# An antibody interface on a bacterial HicB family protein

The surface that the antibody covers on this bacterial HicB family protein has three parts: strands bearing aromatic and polar side chains, loops carrying lysines, and a helical stretch where acidic and hydrophobic residues lie together.

Target sequence: MLKKYTLLYWQDGKWLVGRLRERSDVFSQGKTLSELESNIQEALSLMEDTDFENLPAGFKIKEMTVETQ

Starting antibody Fv: VH: EVQLVESGGGLVKPGGSLRLSCAASGFTISEDIMHWVRQAPGKGLEWVSSIFLSNFFIYYADSVKGRFTISRDNSGNSLFLQMNSLRVEDTAVYYCARHDDDDDDDDDLRNTINWGQGTLVTVSS VL: QSVLTQTPSASGTPGQRVTISCSGSRSLIGNHDIYWFQQFPGAAPQLLIYRNNKRASGVPARFSGSKSDTSASLAISGLRSEDEAHYYCAAYVQSILELVFGGGTKVTVL

Modelled complex:
Amino acid sequence: MLKKYTLLYWQDGKWLVGRLRERSDVFSQGKTLSELESNIQEALSLMEDTDFENLPAGFKIKEMTVETQ
Amino acid sequence: EVQLVESGGGLVKPGGSLRLSCAASGFTISEDIMHWVRQAPGKGLEWVSSIFLSNFFIYYADSVKGRFTISRDNSGNSLFLQMNSLRVEDTAVYYCARHDDDDDDDDDLRNTINWGQGTLVTVSS
Amino acid sequence: QSVLTQTPSASGTPGQRVTISCSGSRSLIGNHDIYWFQQFPGAAPQLLIYRNNKRASGVPARFSGSKSDTSASLAISGLRSEDEAHYYCAAYVQSILELVFGGGTKVTVL
């Protein structure tokens, strides 16, 4: 299933640097936008693989819908 | 000449805290990737954390996430590792390392990673 | 899953060729640059090989590195007594700034 993410990116010296708006813990870099996007995709995958580590056994998951201001 | 000198190691009880420092010279610490790597006595090398570019490009090993905080002081050219909620398994020599991942040239004979001498952290009752 | 496996030991006599292997997944080794480090007893690691096959400054030409999609190798040709040390491979996962280390190989010179 494909999900959409918003990449926030800027130039820092010779590097393009970016992070996901939806996941502030996912950052990466690249010499080109294509490289940055590839690195962000890998970083996101690796961070999602560890999202549930250090939780007690038997933790449960429920999606919530909230109204925001 | 790149030099890295770690300090701040010592003996601490489980649940305690320590702050490690790494004084850098011969390069500008804000321009390179900086790593903390540890080695438990008689064991292999284990990556702990890294920081690159702006203060927000930081990653941690899962085993230390939420307990350790990497930071740097660019004006003092120094790297830090704040270690909280220490456990016996955090006992190790802690190294800082500088990493230049700029591949503008495909030439041999570059020192792309430099290590400090390490500082020992012992977590024991 | 992000695991590099090294042979735990290797040995040879002076003048021989010793090869150290480092194996892992394609997503780890095939997709990322491999580094090699030398560590003498009681000392910090030192860089030998960067970006798969490039020798660091001051590293003798008898050290060479190579890789395929699931394996990386460090070769020491013309083994010398001063080469007795531990050797670590690492994959650099640049997207998250991680160095994934192998378990290390102790090289003994007989």
């Amino acid at each position: 299933m494909l999900k959409k993410y918003t990449l926030l990116y800027w130039q820092d010296g010779k590097w393009l640097v970016g992070r996901l708006r939806e996941r502030s813990d996912v950052f990466s870099q690249g010499k080109t936008l294509s490289e940055l996007e590839s690195n962000i995709q890998e970083a996101l995958s690796l961070m999602e693989d560890t999202d549930f580590e250090n939780l007690p056994a038997g933790f449960k998951i429920k999606e919530m819908t909230v109204e925001t201001q | 000449e790149v030099q890295l000198v770690e300090s701040g190691g010592g003996l601490v009880k489980p649940g305690g805290s320590l702050r490690l420092s790494c004084a850098a010279s011969g390069f500008t610490i804000s321009e390179d990737i900086m790593h903390w790597v540890r080695q438990a006595p008689g064991k292999g090398l284990e990556w702990v954390s890294s920081i690159f570019l702006s203060n927000f490009f930081i990653y941690y090993a899962d085993s230390v996430k939420g307990r350790f905080t990497i930071s740097r002081d660019n004006s003092g050219n120094s790297l830090f590792l704040q270690m909280n909620s220490l456990r016996v398994e955090d006992t190790a020599v802690y190294y800082c390392a500088r990493h230049d991942d700029d591949d503008d040239d495909d030439d041999d004979l570059r020192n792309t990673i430099n290590w400090g001498q390490g500082t020992l952290v012992t977590v024991s009752s | 899953q992000s695991v590099l496996t090294q042979t735990p030991s290797a040995s040879g006599t002076p003048g021989q060729r010793v090869t150290i292997s480092c194996s892992g997944s394609r997503s780890l080794i095939g997709n990322h640059d491999i580094y090699w480090f030398q560590q003498f007893p009681g000392a910090a690691p030192q860089l030998l090989i960067y970006r798969n096959n490039k020798r660091a400054s001051g590293v003798p030409a008898r050290f060479s590195g190579s890789k395929s999609d699931t394996s990386a190798s460090l070769a020491i040709s013309g083994l010398r007594s001063e080469d007795e040390a531990h050797y670590y491979c690492a994959a650099y996962v640049q997207s998250i700034l991680e160095l994934v280390f192998g378990g290390g190989t102790k090289v003994t010179v007989l």

Residues are numbered sequentially along each chain, without a standard antibody scheme. All structures and binding effects described here come from computation rather than measurement, and may be mistaken.

In the starting design, heavy-chain CDR-H2 lies across the target's Trp15, Val17 and Phe27, and aspartates in CDR-H3 pair with its Lys14 and Lys31. The light chain reaches the helical stretch from Glu35 to Leu46. Each variant is built on the best design so far and compared with it.

## The light-chain CDR-L3 loop and heavy-chain CDR-H2

Heavy-chain F52Y with light-chain S95T is predicted to weaken binding greatly. Heavy-chain Phe52 rests on the target's Trp15 and Gln29. Light-chain Ser95 lies against the target's Asn39, Glu42 and Ala43, hydrogen bonding to Glu42 and, through its backbone, to Ser28. The changes add only a hydroxyl and a methyl, which may crowd these sites, but the variant has no reliable modelled position in which to check this.

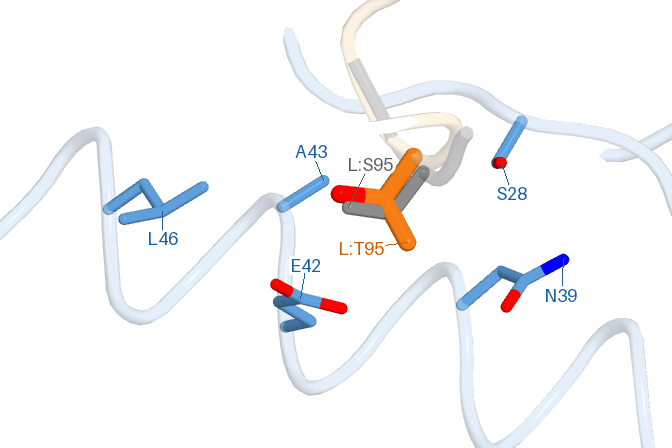
Light-chain S95T, with the old side chain in gray, the new one in orange and the target's Ser28, Asn39, Glu42, Ala43 and Leu46 in blue. Here and below, any dashes link polar atoms that lie close in one sampled model; the text counts only contacts that most of the models share.

Combining heavy-chain L53R with light-chain S95D is also predicted to weaken binding sharply. Heavy-chain Leu53 ordinarily touches the target's Asp12, Trp15 and Val17. The new contacts cannot be established, although an aspartate at light-chain 95 would plausibly repel the target's Glu42, with which serine forms a hydrogen bond.

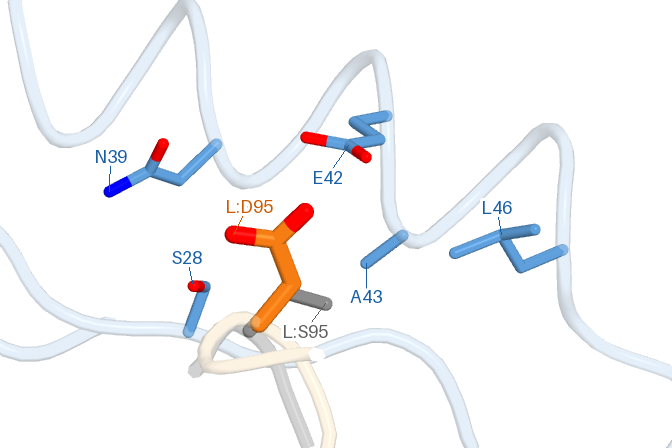
Light-chain S95D beside the target's Ser28, Asn39, Glu42, Ala43 and Leu46.

Light-chain S95G and I96S together are predicted to weaken binding substantially. Glycine removes the hydroxyl at position 95, while serine replaces a hydrophobic side chain that lies on the target's Ala43 and Leu46. The complex cannot be modelled with confidence, and either loss could contribute.

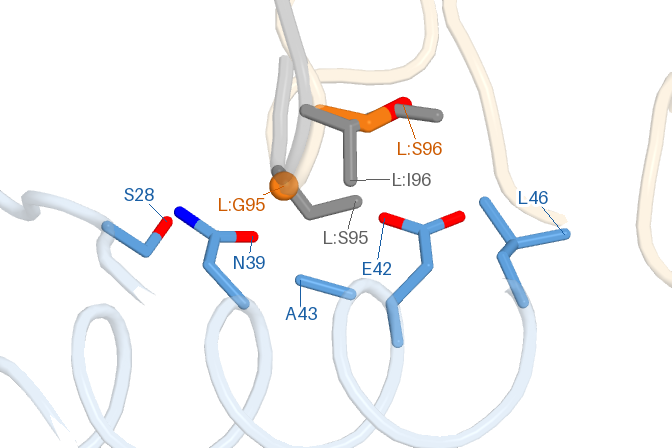
Light-chain S95G and I96S with the target's Ser28, Asn39, Glu42, Ala43 and Leu46.

## The acidic CDR-H3 loop and the light chain

Heavy-chain D103P with light-chain L97P is predicted to weaken binding. Heavy-chain Asp103 forms a salt bridge with the target's Lys31, whereas light-chain Leu97 only grazes its Gln29. Proline cannot supply the charge and may distort either loop, though the variant's placement is too uncertain to show this.

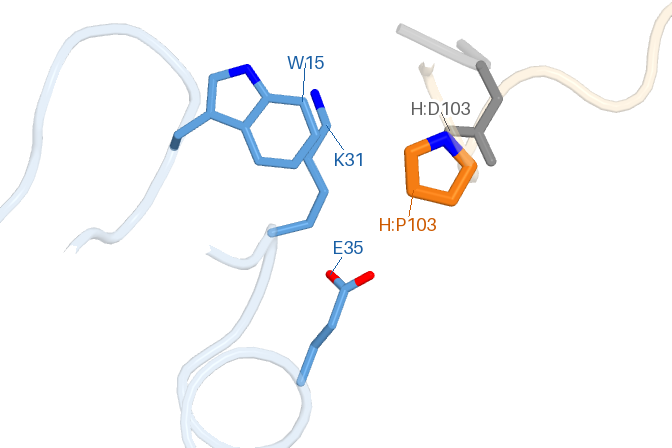
Heavy-chain D103P near the target's Trp15, Lys31 and Glu35.

The pairing of heavy-chain D101L and light-chain H32R is likewise predicted to weaken binding. Heavy-chain Asp101 has only marginal contact with the target's Trp15, while light-chain His32, in CDR-L1, lies against and hydrogen bonds to its Glu42. Leucine near tryptophan and arginine near glutamate look chemically reasonable, yet no dependable arrangement emerges to explain the result.

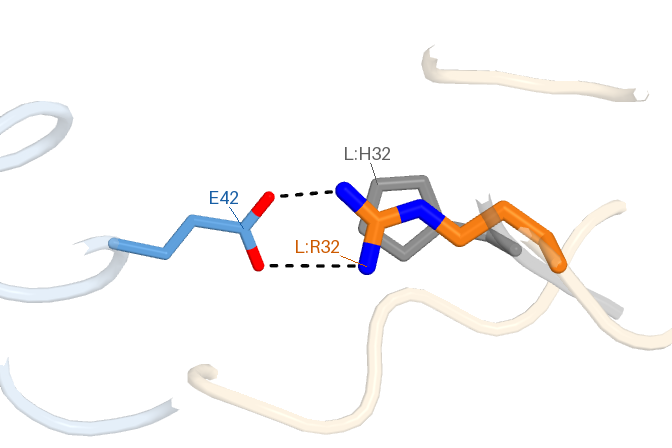
Light-chain H32R beside the target's Glu42.

Heavy-chain L53R and D101T are predicted to leave binding about the same, and are not kept. Heavy-chain Arg53 retains leucine's contact with the target's Trp15 but not those with Asp12 and Val17, and threonine at 101 brushes Trp15 as aspartate did. Heavy-chain Phe57 trades the target's Ser28 and Gln29 for Trp10, and heavy-chain Asp102 loses its salt bridge to the target's Lys31. Since arginine is tolerated here, light-chain S95D is the likelier cause of the earlier loss, unless D101T compensates.

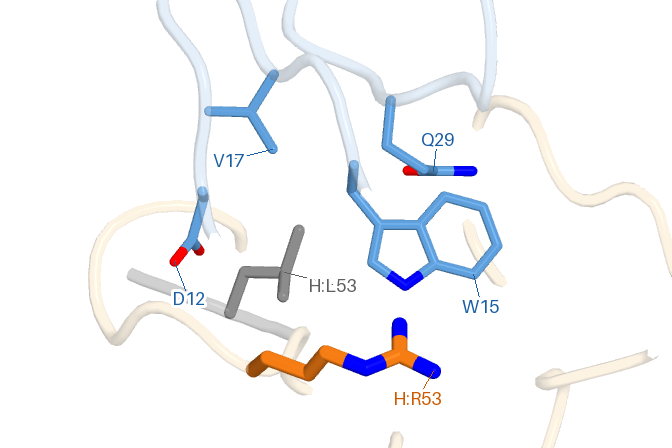
Heavy-chain L53R with the target's Asp12, Trp15, Val17 and Gln29.

A variant carrying heavy-chain D102T and light-chain S95V and L97F is predicted to weaken binding severely. Threonine cannot reproduce the salt bridges from heavy-chain Asp102 to the target's Lys14 and Lys31. Valine has no hydroxyl to offer the target's Glu42, and phenylalanine adds bulk near its Gln29. Without a trustworthy model of the complex, these effects cannot be separated.

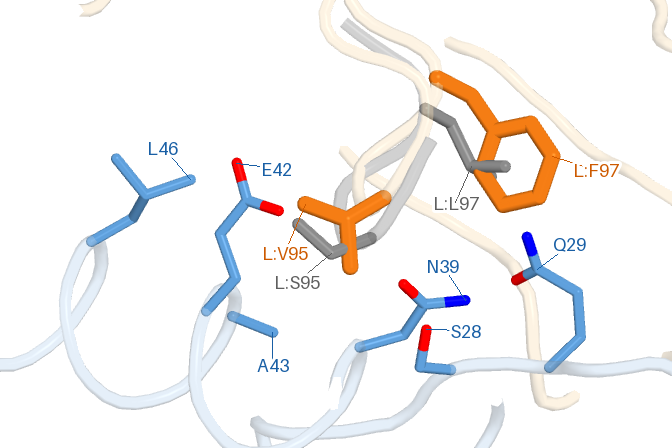
Light-chain S95V and L97F among the target's Ser28, Gln29, Asn39, Glu42, Ala43 and Leu46.

On its own, light-chain S95G is predicted to weaken binding. No binding position is well defined, but the single change shows that the serine matters, probably through its hydrogen bond to the target's Glu42 and its close fit. The predicted loss is smaller than with light-chain I96S added, suggesting that the isoleucine contributes too.

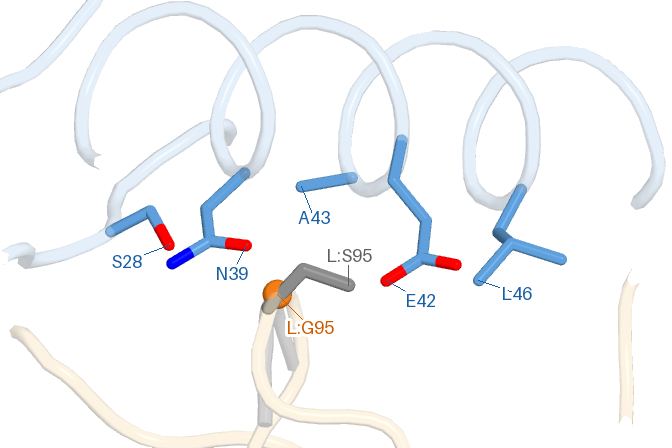
Light-chain S95G with the target's Ser28, Asn39, Glu42, Ala43 and Leu46.

Heavy-chain D104Y and light-chain H32G are together predicted to weaken binding markedly. The first removes a carboxylate paired with the target's Lys31, and the second removes a side chain bonded to its Glu42. Losing polar partners on both chains could account for this, although the variant's own contacts remain unresolved.

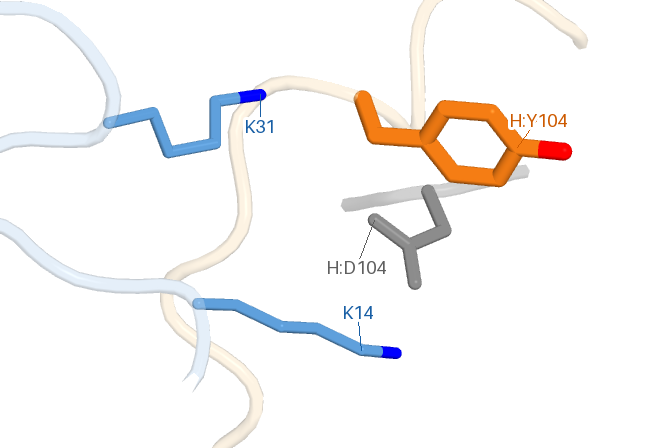
Heavy-chain D104Y near the target's Lys14 and Lys31.

Heavy-chain D102N with light-chain V93R is predicted to strengthen binding, and becomes the best design so far. In place of aspartate's salt bridges, heavy-chain Asn102 lies against the target's Lys14, makes a backbone hydrogen bond with it, and hydrogen bonds to Trp15. Light-chain Arg93 settles onto the target's Glu42 and Leu46, which valine scarcely reaches. Heavy-chain Asp101 gains a backbone hydrogen bond with the target's Lys31, while heavy-chain Phe57 and light-chain Gln94 and Ser95 each shed some contact. Arginine's long, positively tipped side chain may suit the mixed helical surface, and asparagine may ease charge crowding in CDR-H3, but neither is tested alone.

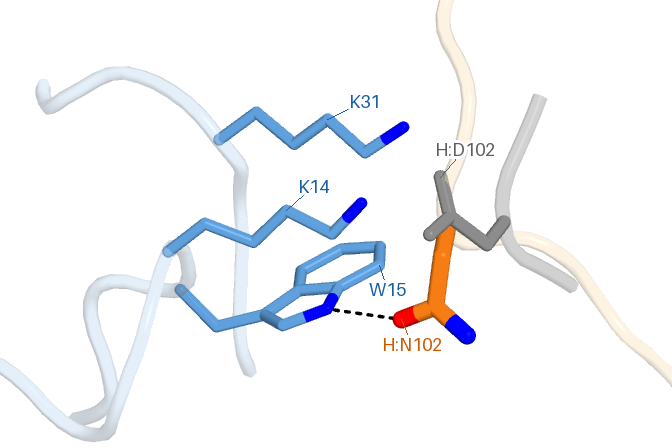
Heavy-chain D102N with the target's Lys14, Trp15 and Lys31.

## CDR-H2 and the target's strands

The single change heavy-chain F56E is predicted to strengthen binding, and is carried forward. Phenylalanine here only skims the target's Phe27, and glutamate is similarly peripheral, lightly touching Trp10, Arg19 and Phe27. Attraction to the target's Arg19 is possible, but no salt bridge appears, so the contacts do not clearly explain the gain.

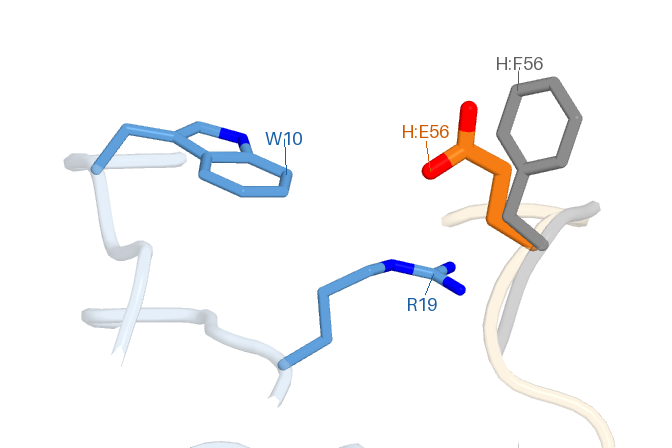
Heavy-chain F56E near the target's Trp10 and Arg19.

Heavy-chain F57P with light-chain I96V is predicted to weaken binding, and is set aside. Proline keeps phenylalanine's contacts with the target's Val17, Phe27 and Ser28, and valine keeps isoleucine's with Ala43 and Leu46. Heavy-chain Ser54 gains a hydrogen bond to the target's Asp12, and heavy-chain Glu56 and Asp101 close onto its Phe27 and Trp15, respectively. These contacts do not account for the loss, though the smaller side chains may fill their sites less well in this setting.

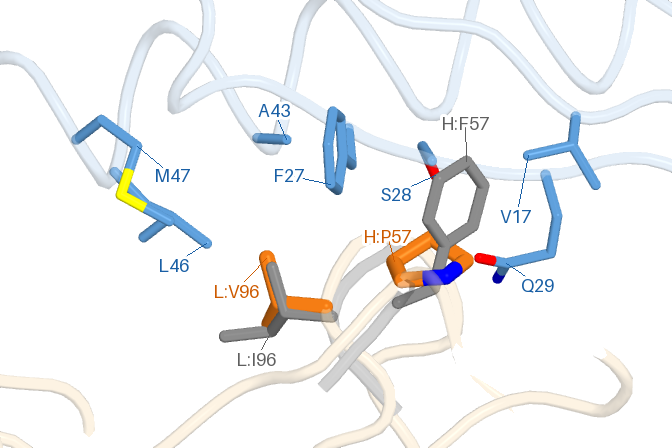
Heavy-chain F57P and light-chain I96V with the target's Val17, Phe27, Ser28, Gln29, Ala43, Leu46 and Met47.

Heavy-chain F52L, E56F and F57P together are predicted to strengthen binding, and this variant becomes the best design so far. Heavy-chain Leu52 keeps the target's Trp15 and Gln29 but gives up Val17, while heavy-chain Pro57 keeps Val17 and Phe27 but gives up Ser28. The restored heavy-chain Phe56, previously marginal, now lies firmly on the target's Trp10, Val17 and Phe27.

Elsewhere on the heavy chain, Ile33, Ser54 and Tyr59 gain contacts with the target's Trp15, Asp12 and Gln29, respectively. Heavy-chain Asp62 is no longer near the like-charged target Glu53, although heavy-chain Asn102 loses hydrogen bonds with the target's Trp15 and Lys31. Smaller residues at 52 and 57 plausibly let the ring at 56 reach the hydrophobic patch. That would explain why the preferred residue at 56 depends on its neighbours, but the credit belongs to the combination.

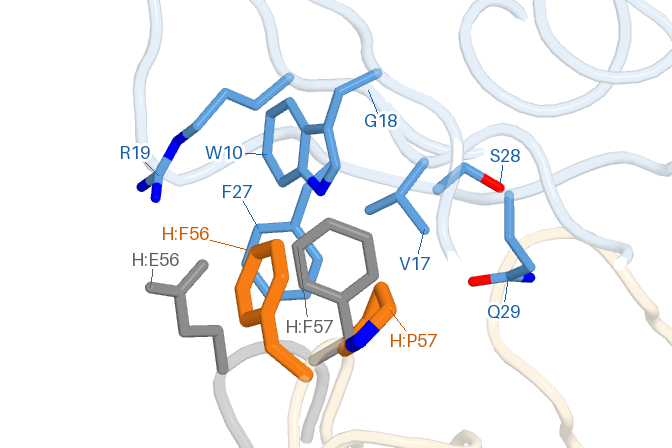
Heavy-chain F57P and E56F against the target's Trp10, Val17, Gly18, Arg19, Phe27, Ser28 and Gln29.

Heavy-chain L53Y with Y59L is predicted to weaken binding greatly, and is not retained. Heavy-chain Leu53 rests on the target's Trp15. Heavy-chain Tyr59 lies on the target's Phe27 and Gln29, hydrogen bonding to the backbone of the former and to the latter as well. Leucine cannot make tyrosine's side-chain hydrogen bonds, and a ring at 53 may fit poorly, but the variant cannot be placed reliably enough to distinguish these causes.

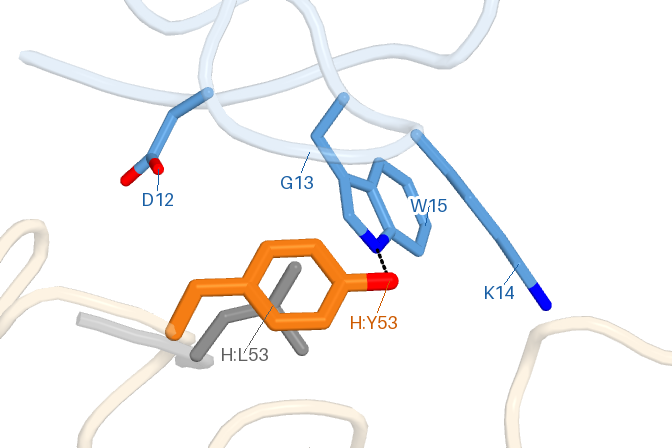
Heavy-chain L53Y beside the target's Asp12, Gly13, Lys14 and Trp15.

Heavy-chain P57A alone is predicted to weaken binding sharply, so proline stays. Where proline sits against the target's Val17 and Phe27, alanine only brushes Phe27 and Gln29. Heavy-chain Phe56 gains contact with the target's Gly18, but heavy-chain Asp101 comes away from its Trp15. Alanine is probably too small to cover a site that either phenylalanine or proline can occupy, and it may also let the loop relax.

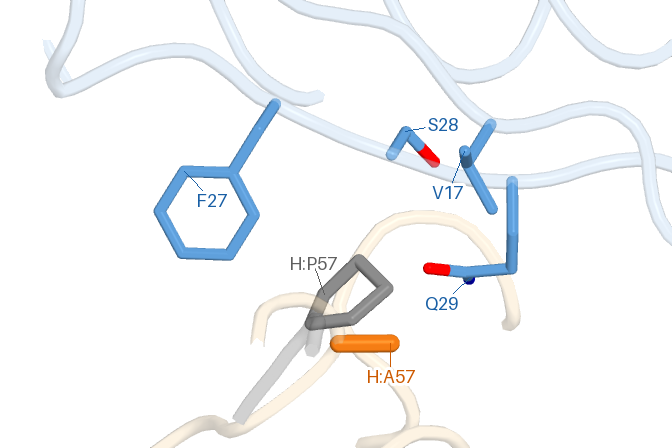
Heavy-chain P57A with the target's Val17, Phe27, Ser28 and Gln29.

## The interface as a whole

The best design overall carries heavy-chain F52L, F57P and D102N and light-chain V93R, with heavy-chain position 56 back at phenylalanine. It is predicted to bind far more strongly than the starting design, and its interface is modelled with confidence.

Final antibody Fv: VH: EVQLVESGGGLVKPGGSLRLSCAASGFTISEDIMHWVRQAPGKGLEWVSSILLSNFPIYYADSVKGRFTISRDNSGNSLFLQMNSLRVEDTAVYYCARHDDNDDDDDDLRNTINWGQGTLVTVSS VL: QSVLTQTPSASGTPGQRVTISCSGSRSLIGNHDIYWFQQFPGAAPQLLIYRNNKRASGVPARFSGSKSDTSASLAISGLRSEDEAHYYCAAYRQSILELVFGGGTKVTVL

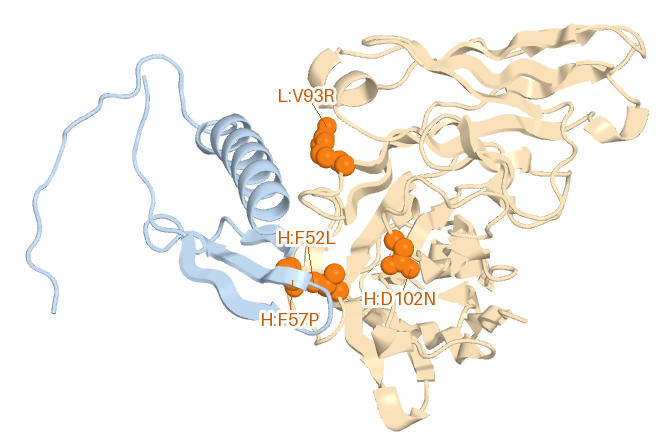
The final complex, with the target in pale blue, the binder in pale orange and side chains that differ from the start as orange spheres.

On the target's strands, the predictions favor close hydrophobic cover of Trp10, Trp15, Val17 and Phe27. Heavy-chain Leu52, Phe56 and Pro57 provide this as a set, and alanine at 57 is best avoided. Alongside them, heavy-chain Tyr59 offers both a ring and hydrogen bonds to the target's Phe27 and Gln29.

On the helical stretch, the predictions favor a small hydrogen-bonding serine at light-chain 95, facing the target's Glu42. Every variant replacing it fares worse, although only glycine is tested alone. Light-chain His32 and Arg93 beside the target's Glu42, and the hydrophobic light-chain Ile96 on its Leu46, are also favored, on evidence from combined changes.

Near the target's lysines, the predictions do not require maximal negative charge. The best design has a neutral residue at heavy-chain 102 and no salt bridges to those lysines, and its heavy-chain Asp103 sits near the like-charged target Glu35. What the predictions chiefly discourage is stripping polar partners from the target's Glu42 or leaving its Val17 and Phe27 poorly covered.